An arginine on a β-strand, with two more on a helix, gives this site a positive character amid its leucines and alanines. The target is a NIPSNAP family protein from Roseibium, possibly a single domain of it, and the binder is a nanobody. All structures and binding effects here are computed; none is measured.

Target sequence: MLYDHRTYTCRPGTIKKHLKLYGEHGYDVQRKHLGQPVVYGAVESGNVNSYVHIWVYKDAADRAQRRAALGADPAWQAYLTKSADAAFLVSQVNQLMLPTAFFDPSET

Starting nanobody: QVQLVESGGGLVQPGGRLRLSCAASGFTIRNHVMQWYRQSPGTERELVAAIFPHGDYTDYGDSVKGRFTISRDNAKTTVYLEMNSLKPEDTATYYCSAEVGDRDYWGRGTQVTVSS

A model of the two together, with the target as the first chain:
């Protein structure tokens, strides 16, 4: 199992607009290729202009294949264009994580 | 802005070896997934190798596992692919790729030909 923990930050005052844009144009196509995210949430304390989404893959090869399919999808390309034009995002950071031996994701 | 330049391809005999290099500019590779892909005429690009930001996690396509090694030098902003025990089936254009945010960036590729 391989987790991709992503933290995206928006310009102050724009996160709701950005998440509306993503929800309308990006979420369905991203889920089509990447599957159901483990977590997708807006930050409610701390940096409230940020949101976190976590994706799960079998391994790096699986992640690469699914990301390549996503990148080739015209609907995803259209979302990326809309997002770039709106310019709400100011940073995108990810952390790749391996599960610990003691964690069983099937029990959550 | 983001640029990737591959080098080190060429013609090699079966059983030979090559080392590919990918020089990156316009970003720091330390915090990004870096990858090698390959493509033969008439086929889709396939993952050859991936190296993750912390350097402890690498993965390989099944057909190259045990023969190829990906590595990186963050100070030189360079990614390497050591290719050993080369086979005619390894003949392809090899591409370096970087994941930056929601986008993937690609080099122009370097040709590897394995032929007797």

Numbering runs sequentially along each chain, without an antibody scheme. Every mutation is in the nanobody and is judged against the current lead, the best design so far.

At the start, the nanobody's CDR3 loop forms salt bridges from Glu99 to target Arg63 and Arg67, and from Asp104 to Arg67. Val33 in CDR1 and Phe52 in CDR2 rest on target Leu96, while framework Leu47 meets target Ala61 and Ala64.

## Round 1: Position 32

What is the expected binding outcome of His32→Lys?

Prediction: Probably unchanged binding. Neither histidine nor lysine holds a steady contact with the target from this CDR1 position, so the added charge has no evident partner. The starting design remains the current lead.

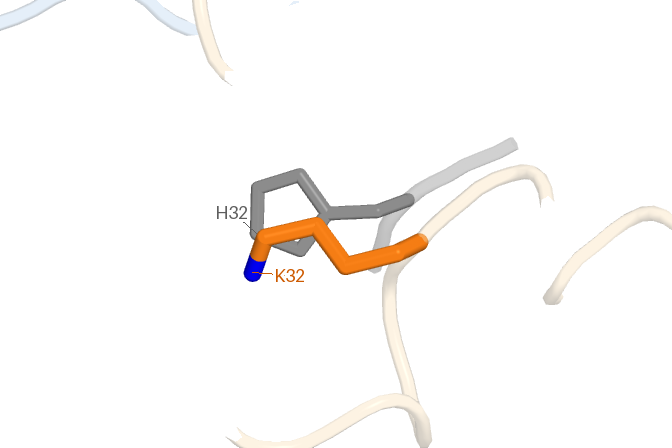
His32→Lys has no target residue near enough to draw; close-ups show old side chains in gray, new ones in orange and target residues in blue. Only one of the repeated predictions is pictured each time, with dashes for its possible hydrogen bonds; the discussion ignores those that don't recur across predictions.

## Round 2: Position 53

Is Pro53→Glu an upgrade over the current lead for binding?

Prediction: No, it's a sideways move. This CDR2 position makes no lasting target contact with either the rigid ring or the flexible acid. Proline stays.

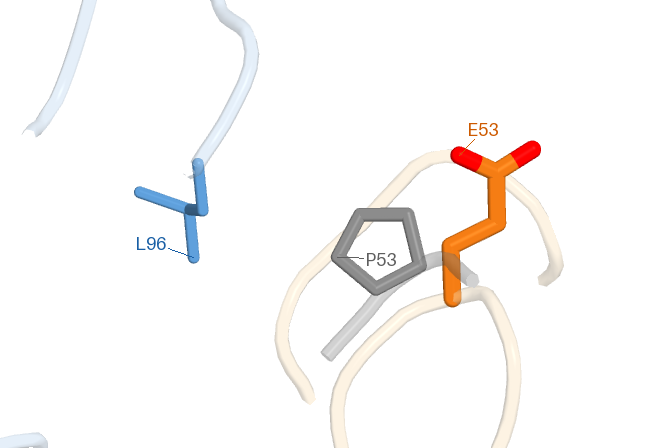
Pro53→Glu is shown with target Leu96.

## Round 3: Position 102

For binding to the target, is the Asp102→Pro variant an upgrade or a downgrade?

Prediction: A downgrade. In CDR3, Asp102 hydrogen-bonds to target Tyr8 and Gln92 and lies against Tyr8, Trp76 and Leu80. With proline, the complex cannot be placed reliably. Removing the carboxylate and constraining the backbone could both contribute, and aspartate is kept.

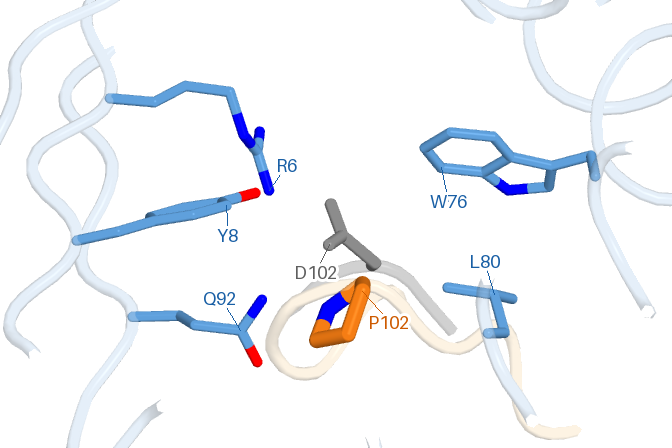
Asp102→Pro is laid onto the earlier pose, with target Tyr8, Trp76, Leu80 and Gln92.

## Round 4: Position 102

Is the Asp102→Trp variant worth pursuing for binding?

Prediction: No, it is expected to bind worse. Again no dependable pose emerges. Tryptophan offers a broad nonpolar surface but cannot accept hydrogen bonds as aspartate does from target Tyr8 and Gln92, which suggests that this spot prefers an acid. The current lead stands.

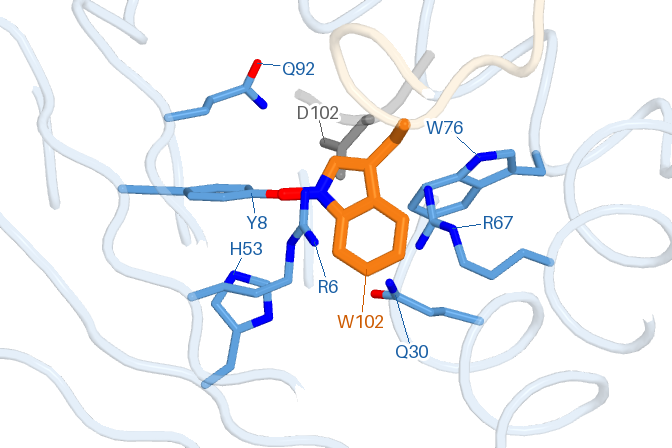
Asp102→Trp appears with target Arg6, Tyr8, Trp76 and Gln92.

## Round 5: Position 103

What is the expected binding outcome of Arg103→Leu?

Prediction: Probably unchanged binding. Arg103 in CDR3 leans on target Leu80, whereas leucine only grazes Leu80 and Arg67. Framework Tyr37 and Leu47 pick up contacts with target Ala64 and Ala60, respectively, perhaps compensating. The positive charge seems dispensable here, but the mutation is not adopted.

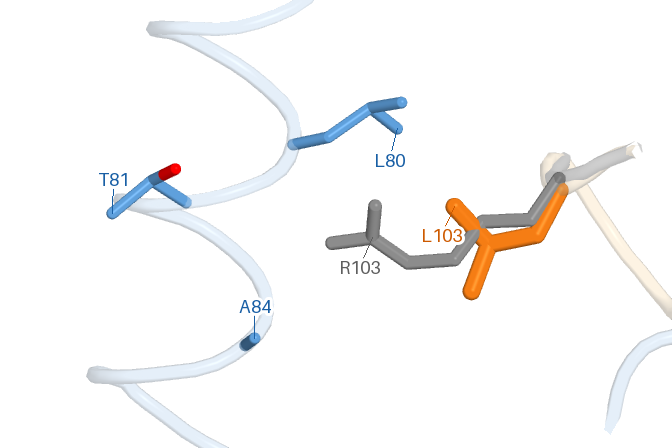
Arg103→Leu is drawn beside target Leu80, Thr81 and Ala84.

## Round 6: Positions 32 and 101

Is His32→Asn with Gly101→Leu an upgrade over the current lead?

Prediction: No, a sideways move for binding. Position 32 still has no steady partner. In CDR3, Gly101's backbone hydrogen bond to target Arg6 gives way to one from Leu101 to Gln92, and the new side chain covers target Leu89 and Ser91.

Nanobody Glu99 and Asp102 gain salt bridges to target Arg6, but Asp102 now bonds to Gln92 through its backbone instead of its side chain. Leu47 also leaves target Ala61, and Phe52 leaves target Leu2. Gains and losses may cancel; neither mutation is kept.

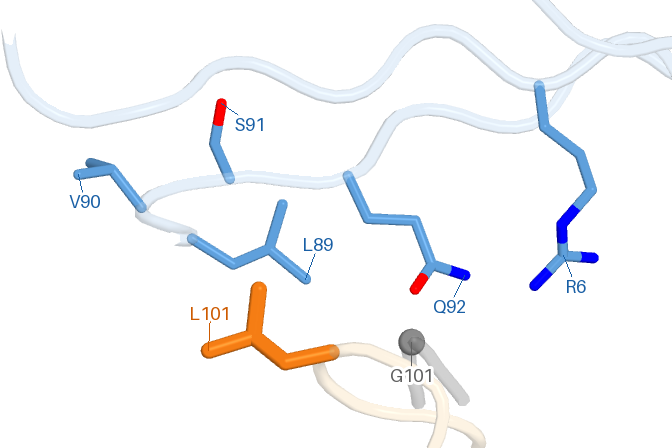
Gly101→Leu is shown with target Arg6, Leu89, Ser91 and Gln92.

## Round 7: Position 102

For binding, is the Asp102→Glu variant an upgrade or a downgrade?

Prediction: An upgrade. Aspartate's hydrogen bonds go to target Tyr8 and Gln92; glutamate's go to Tyr79 and Ser83, and it packs against Tyr79 and Leu89. The extra methylene plausibly brings the same charge within reach of better-placed hydroxyls.

The surrounding interface adjusts. Nanobody Tyr37 meets target Ala64, Tyr57 meets Leu96, and Gly101's backbone switches from Arg6 to Gln92, while Phe52 loses Leu2. This variant becomes the current lead.

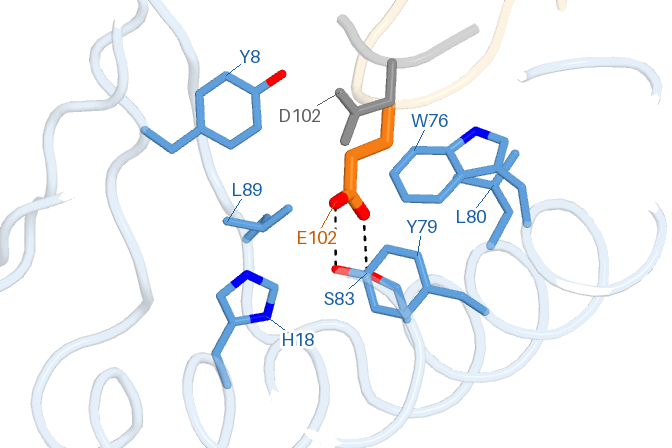
Asp102→Glu appears among target Tyr8, Tyr79, Ser83 and Leu89.

## Round 8: Positions 52 and 57

Is the variant with Phe52→Tyr and Tyr57→Phe worth pursuing?

Prediction: Not for binding, which is modelled as about the same. One CDR2 ring gains a hydroxyl and the other loses one. Position 52 keeps target Leu96 but gives up Arg63, and position 57 no longer touches Leu96 steadily. Their separate effects cannot be told apart, and both are set aside.

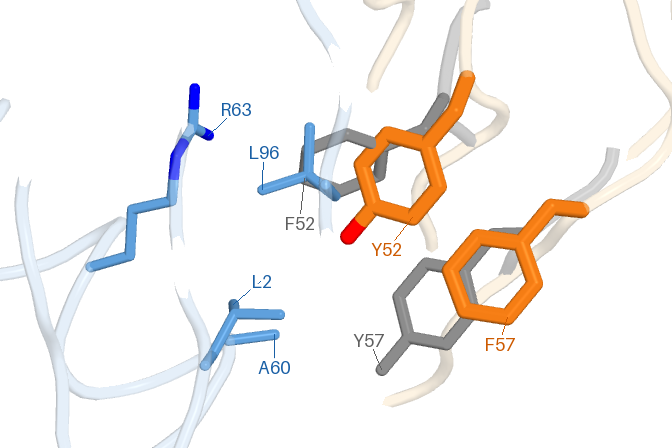
Phe52→Tyr and Tyr57→Phe are drawn with target Leu2, Ala60, Arg63 and Leu96.

## Round 9: Position 101

What is the expected binding outcome of Gly101→Ile?

Prediction: Probably improved binding. Glycine offers only a backbone hydrogen bond to target Gln92. Isoleucine lays a hydrocarbon side chain on target Leu89 and Ser91, and neighbouring Glu102 now supplies a backbone bond to Gln92. Nanobody Val33 reaches target Asn94 and Arg103 bonds to the backbone of target Leu80, though Glu99 stops packing on Arg67.

Burying more surface may help, but leucine covers the same residues in round 6 without a net gain, so side-chain shape or the accompanying residues probably matter too. Ile101 joins the current lead.

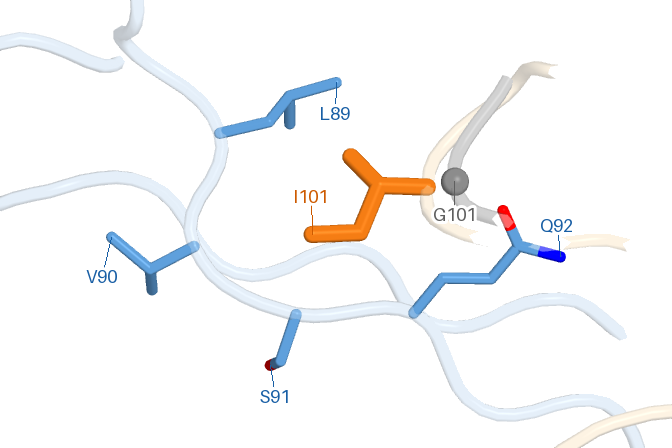
Gly101→Ile is shown with target Leu89, Val90, Ser91 and Gln92.

## Round 10: Positions 59 and 102

Is Asp59→Asn with Glu102→Tyr an upgrade over the current lead?

Prediction: No, it's a large downgrade for binding. Beforehand, the nanobody's CDR2 Asp59 rests on target Ala60, while Glu102 bonds to Tyr79, Ser83 and Gln92 and nestles against Tyr8, Tyr79, Leu80 and Leu89. Afterwards, no pose is trustworthy. Losing the acid at 102 fits the proline and tryptophan results, but Asn59 may share the responsibility. Both mutations are dropped.

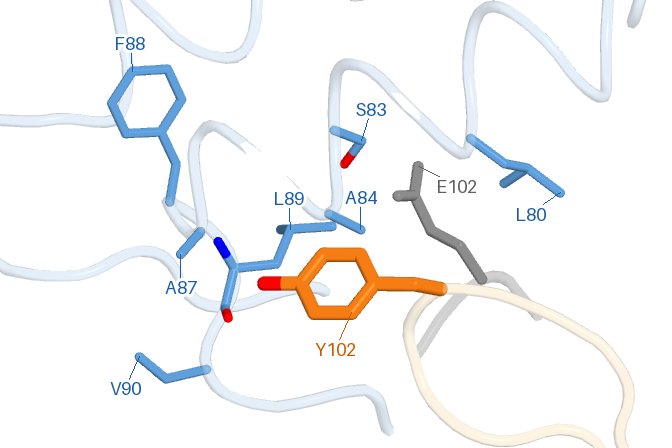
Glu102→Tyr is laid onto the earlier pose, with target Leu80, Ser83, Ala84 and Leu89.

## Round 11: Positions 35 and 52

For binding, is Gln35→Glu with Phe52→Tyr an upgrade or a downgrade?

Prediction: An upgrade. Gln35 in CDR1 only brushes target Arg63, whereas the similarly sized but charged glutamate forms a salt bridge with it. Tyr52 retains target Leu96 and adds Leu2. Nanobody Val33 shifts from target Asn94 to Leu96, and Ile101's backbone bonds to Gln92.

Charge pairing is an attractive explanation, but neither mutation is tested alone. Both enter the current lead.

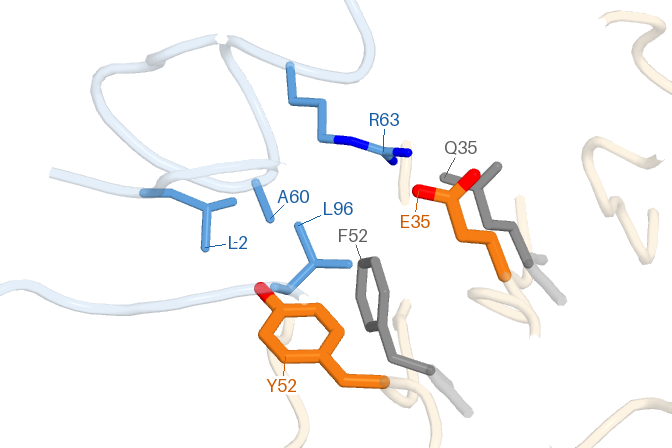
Gln35→Glu and Phe52→Tyr appear with target Leu2, Ala60, Arg63 and Leu96.

## Round 12: Position 33

Is the Val33→Tyr variant worth pursuing for binding?

Prediction: No, it is expected to bind worse. Valine in CDR1 sits on target Leu96, and tyrosine touches both Leu96 and Arg63. However, nanobody Pro53 loses target Asn94, and Ile101 loses its backbone bond to Gln92. The larger ring may push neighbouring loops out of place. Valine stays.

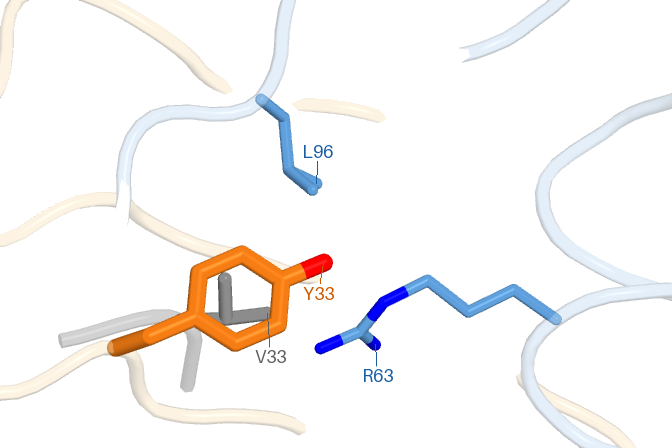
Val33→Tyr is drawn with target Arg63 and Leu96.

## Round 13: Positions 33 and 101

What is the expected binding outcome of Val33→Ala with Ile101→Val?

Prediction: Probably much diminished binding. Both side chains shrink. Ala33 no longer holds target Leu96, and Val101 keeps Leu89 and the backbone bond to Gln92 but loses Ser91. Nanobody Glu99 also loses its hydrogen bond to target Gln92. Poorer filling of the interface is a likely cause, though the cost cannot be assigned to either position. The current lead is retained.

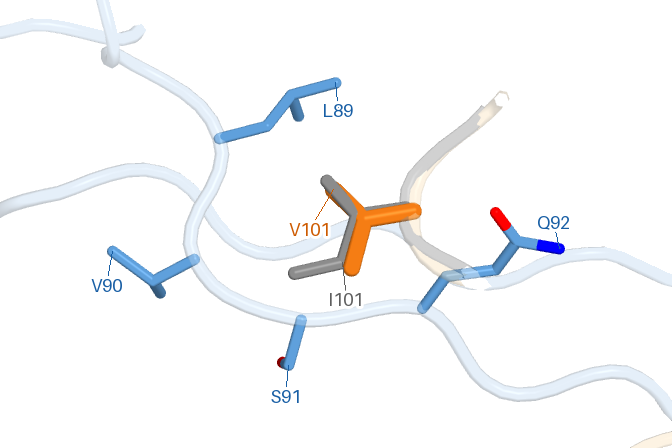
Ile101→Val is shown with target Leu89, Val90, Ser91 and Gln92.

## Round 14: Position 32

Is His32→Lys an upgrade over the current lead for binding?

Prediction: Yes, it's an upgrade. Both residues merely skim target Gln92, and Ile101's backbone bond to Gln92 disappears, so the contacts do not explain the gain. The same mutation is neutral in round 1, suggesting that its effect depends on the rest of the design. Lys32 is carried forward.

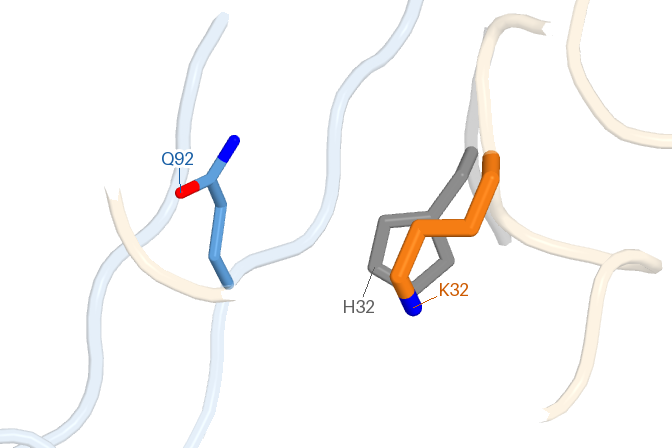
His32→Lys appears beside target Gln92.

## Round 15: Position 100

For binding, is the Val100→Ile variant an upgrade or a downgrade?

Prediction: Neither; a sideways move. Valine at this CDR3 position has no steady target contact, and isoleucine just grazes target Gln92. The added carbon probably buries too little to matter, and valine remains.

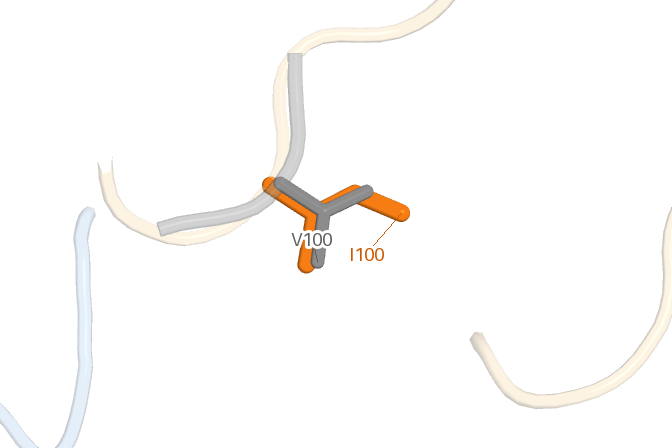
Val100→Ile is shown with no target residue close enough to draw.

## Round 16: Position 33

With Lys32 in place, is the Val33→Tyr variant worth pursuing?

Prediction: No, its computed binding is far worse. Where valine touches only target Leu96, tyrosine spreads over Asn94, Gln95 and Leu96 and hydrogen-bonds to the Leu96 backbone. Yet nanobody Tyr52 loses target Leu2. Extra contacts at one position need not mean a better overall fit. The mutation is discarded.

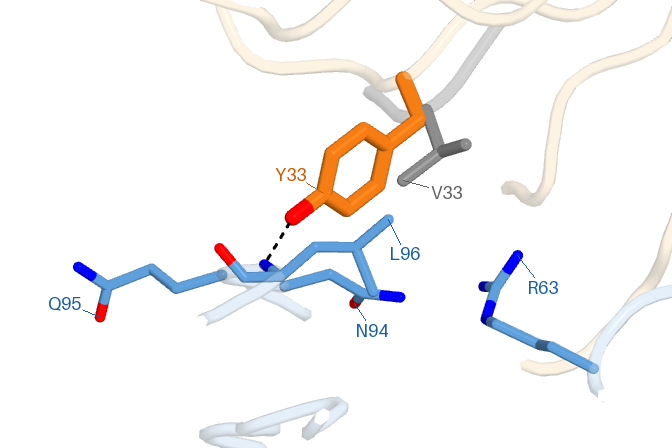
Val33→Tyr is drawn with target Arg63, Asn94, Gln95 and Leu96.

## Round 17: Position 55

What is the expected binding outcome of Gly55→Ser?

Prediction: Probably improved binding. Neither residue in this CDR2 position contacts the target steadily, so the interface offers no direct explanation. Serine might restrain the loop, but that is conjecture. Ser55 becomes part of the current lead.

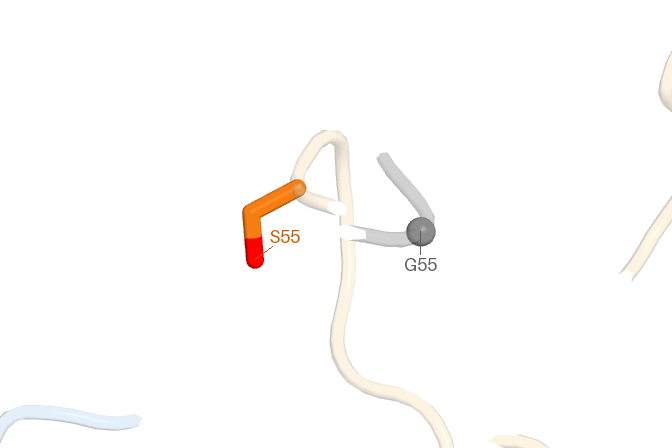
Gly55→Ser is shown with no target residue near enough to include.

## Round 18: Position 33

With Ser55 added, is Val33→Tyr an upgrade over the current lead?

Prediction: No, it's a large downgrade for binding. Both side chains rest on target Leu96, so the contacts alone do not account for the drop. Tyrosine fares poorly on each background tried, consistent with a position that suits a compact side chain. Val33 is kept.

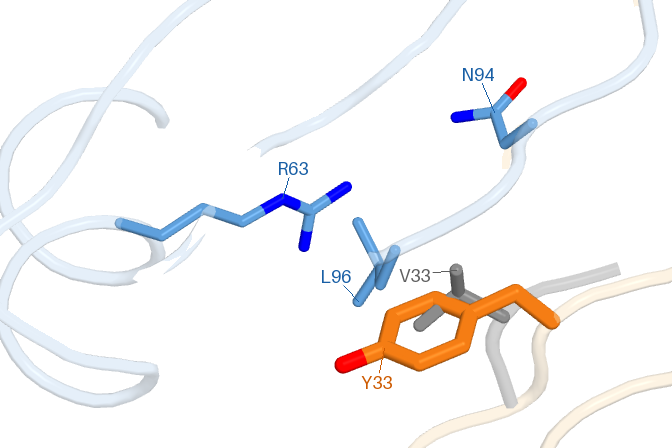
Val33→Tyr appears with target Arg63, Asn94 and Leu96.

## What the target wants

The best design is that of round 17, carrying His32→Lys, Gln35→Glu, Phe52→Tyr, Gly55→Ser, Gly101→Ile and Asp102→Glu. It is predicted to bind far better than the start, with a confidently modelled interface.

Final nanobody: QVQLVESGGGLVQPGGRLRLSCAASGFTIRNKVMEWYRQSPGTERELVAAIYPHSDYTDYGDSVKGRFTISRDNAKTTVYLEMNSLKPEDTATYYCSAEVIERDYWGRGTQVTVSS

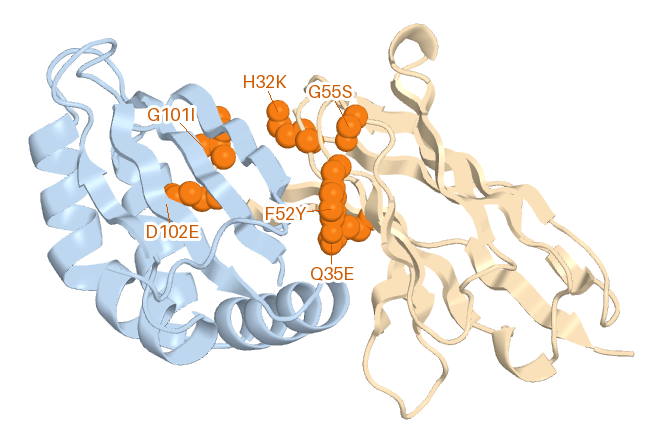
The final complex shows the target in pale blue and the nanobody in pale orange, with side chains that differ from the start as orange spheres.

The predictions favor acids facing the target's arginines: nanobody Glu35 at Arg63, Glu99 at Arg6 and Arg67, and Asp104 at Arg67. They also favor glutamate at 102, reaching the hydroxyls of target Tyr79 and Ser83, and isoleucine at 101, covering Leu89 and Ser91.

Around target Leu96, the favored design packs a compact Val33 together with Tyr52 and Pro53. Nanobody Tyr37, Leu47 and Asp59 cover the helical patch at target Ala60 and Ala64, while Tyr57 meets Leu98 and Arg103 meets Leu80. Lys32 and Ser55 help in the predictions for reasons the contacts leave open.

The predictions argue against proline or bulky aromatics at 102, tyrosine at 33, and shrinking 33 and 101 together. They favor a binder that pairs acids with this site's arginines and hydroxyls and fits closely sized nonpolar side chains against its leucines.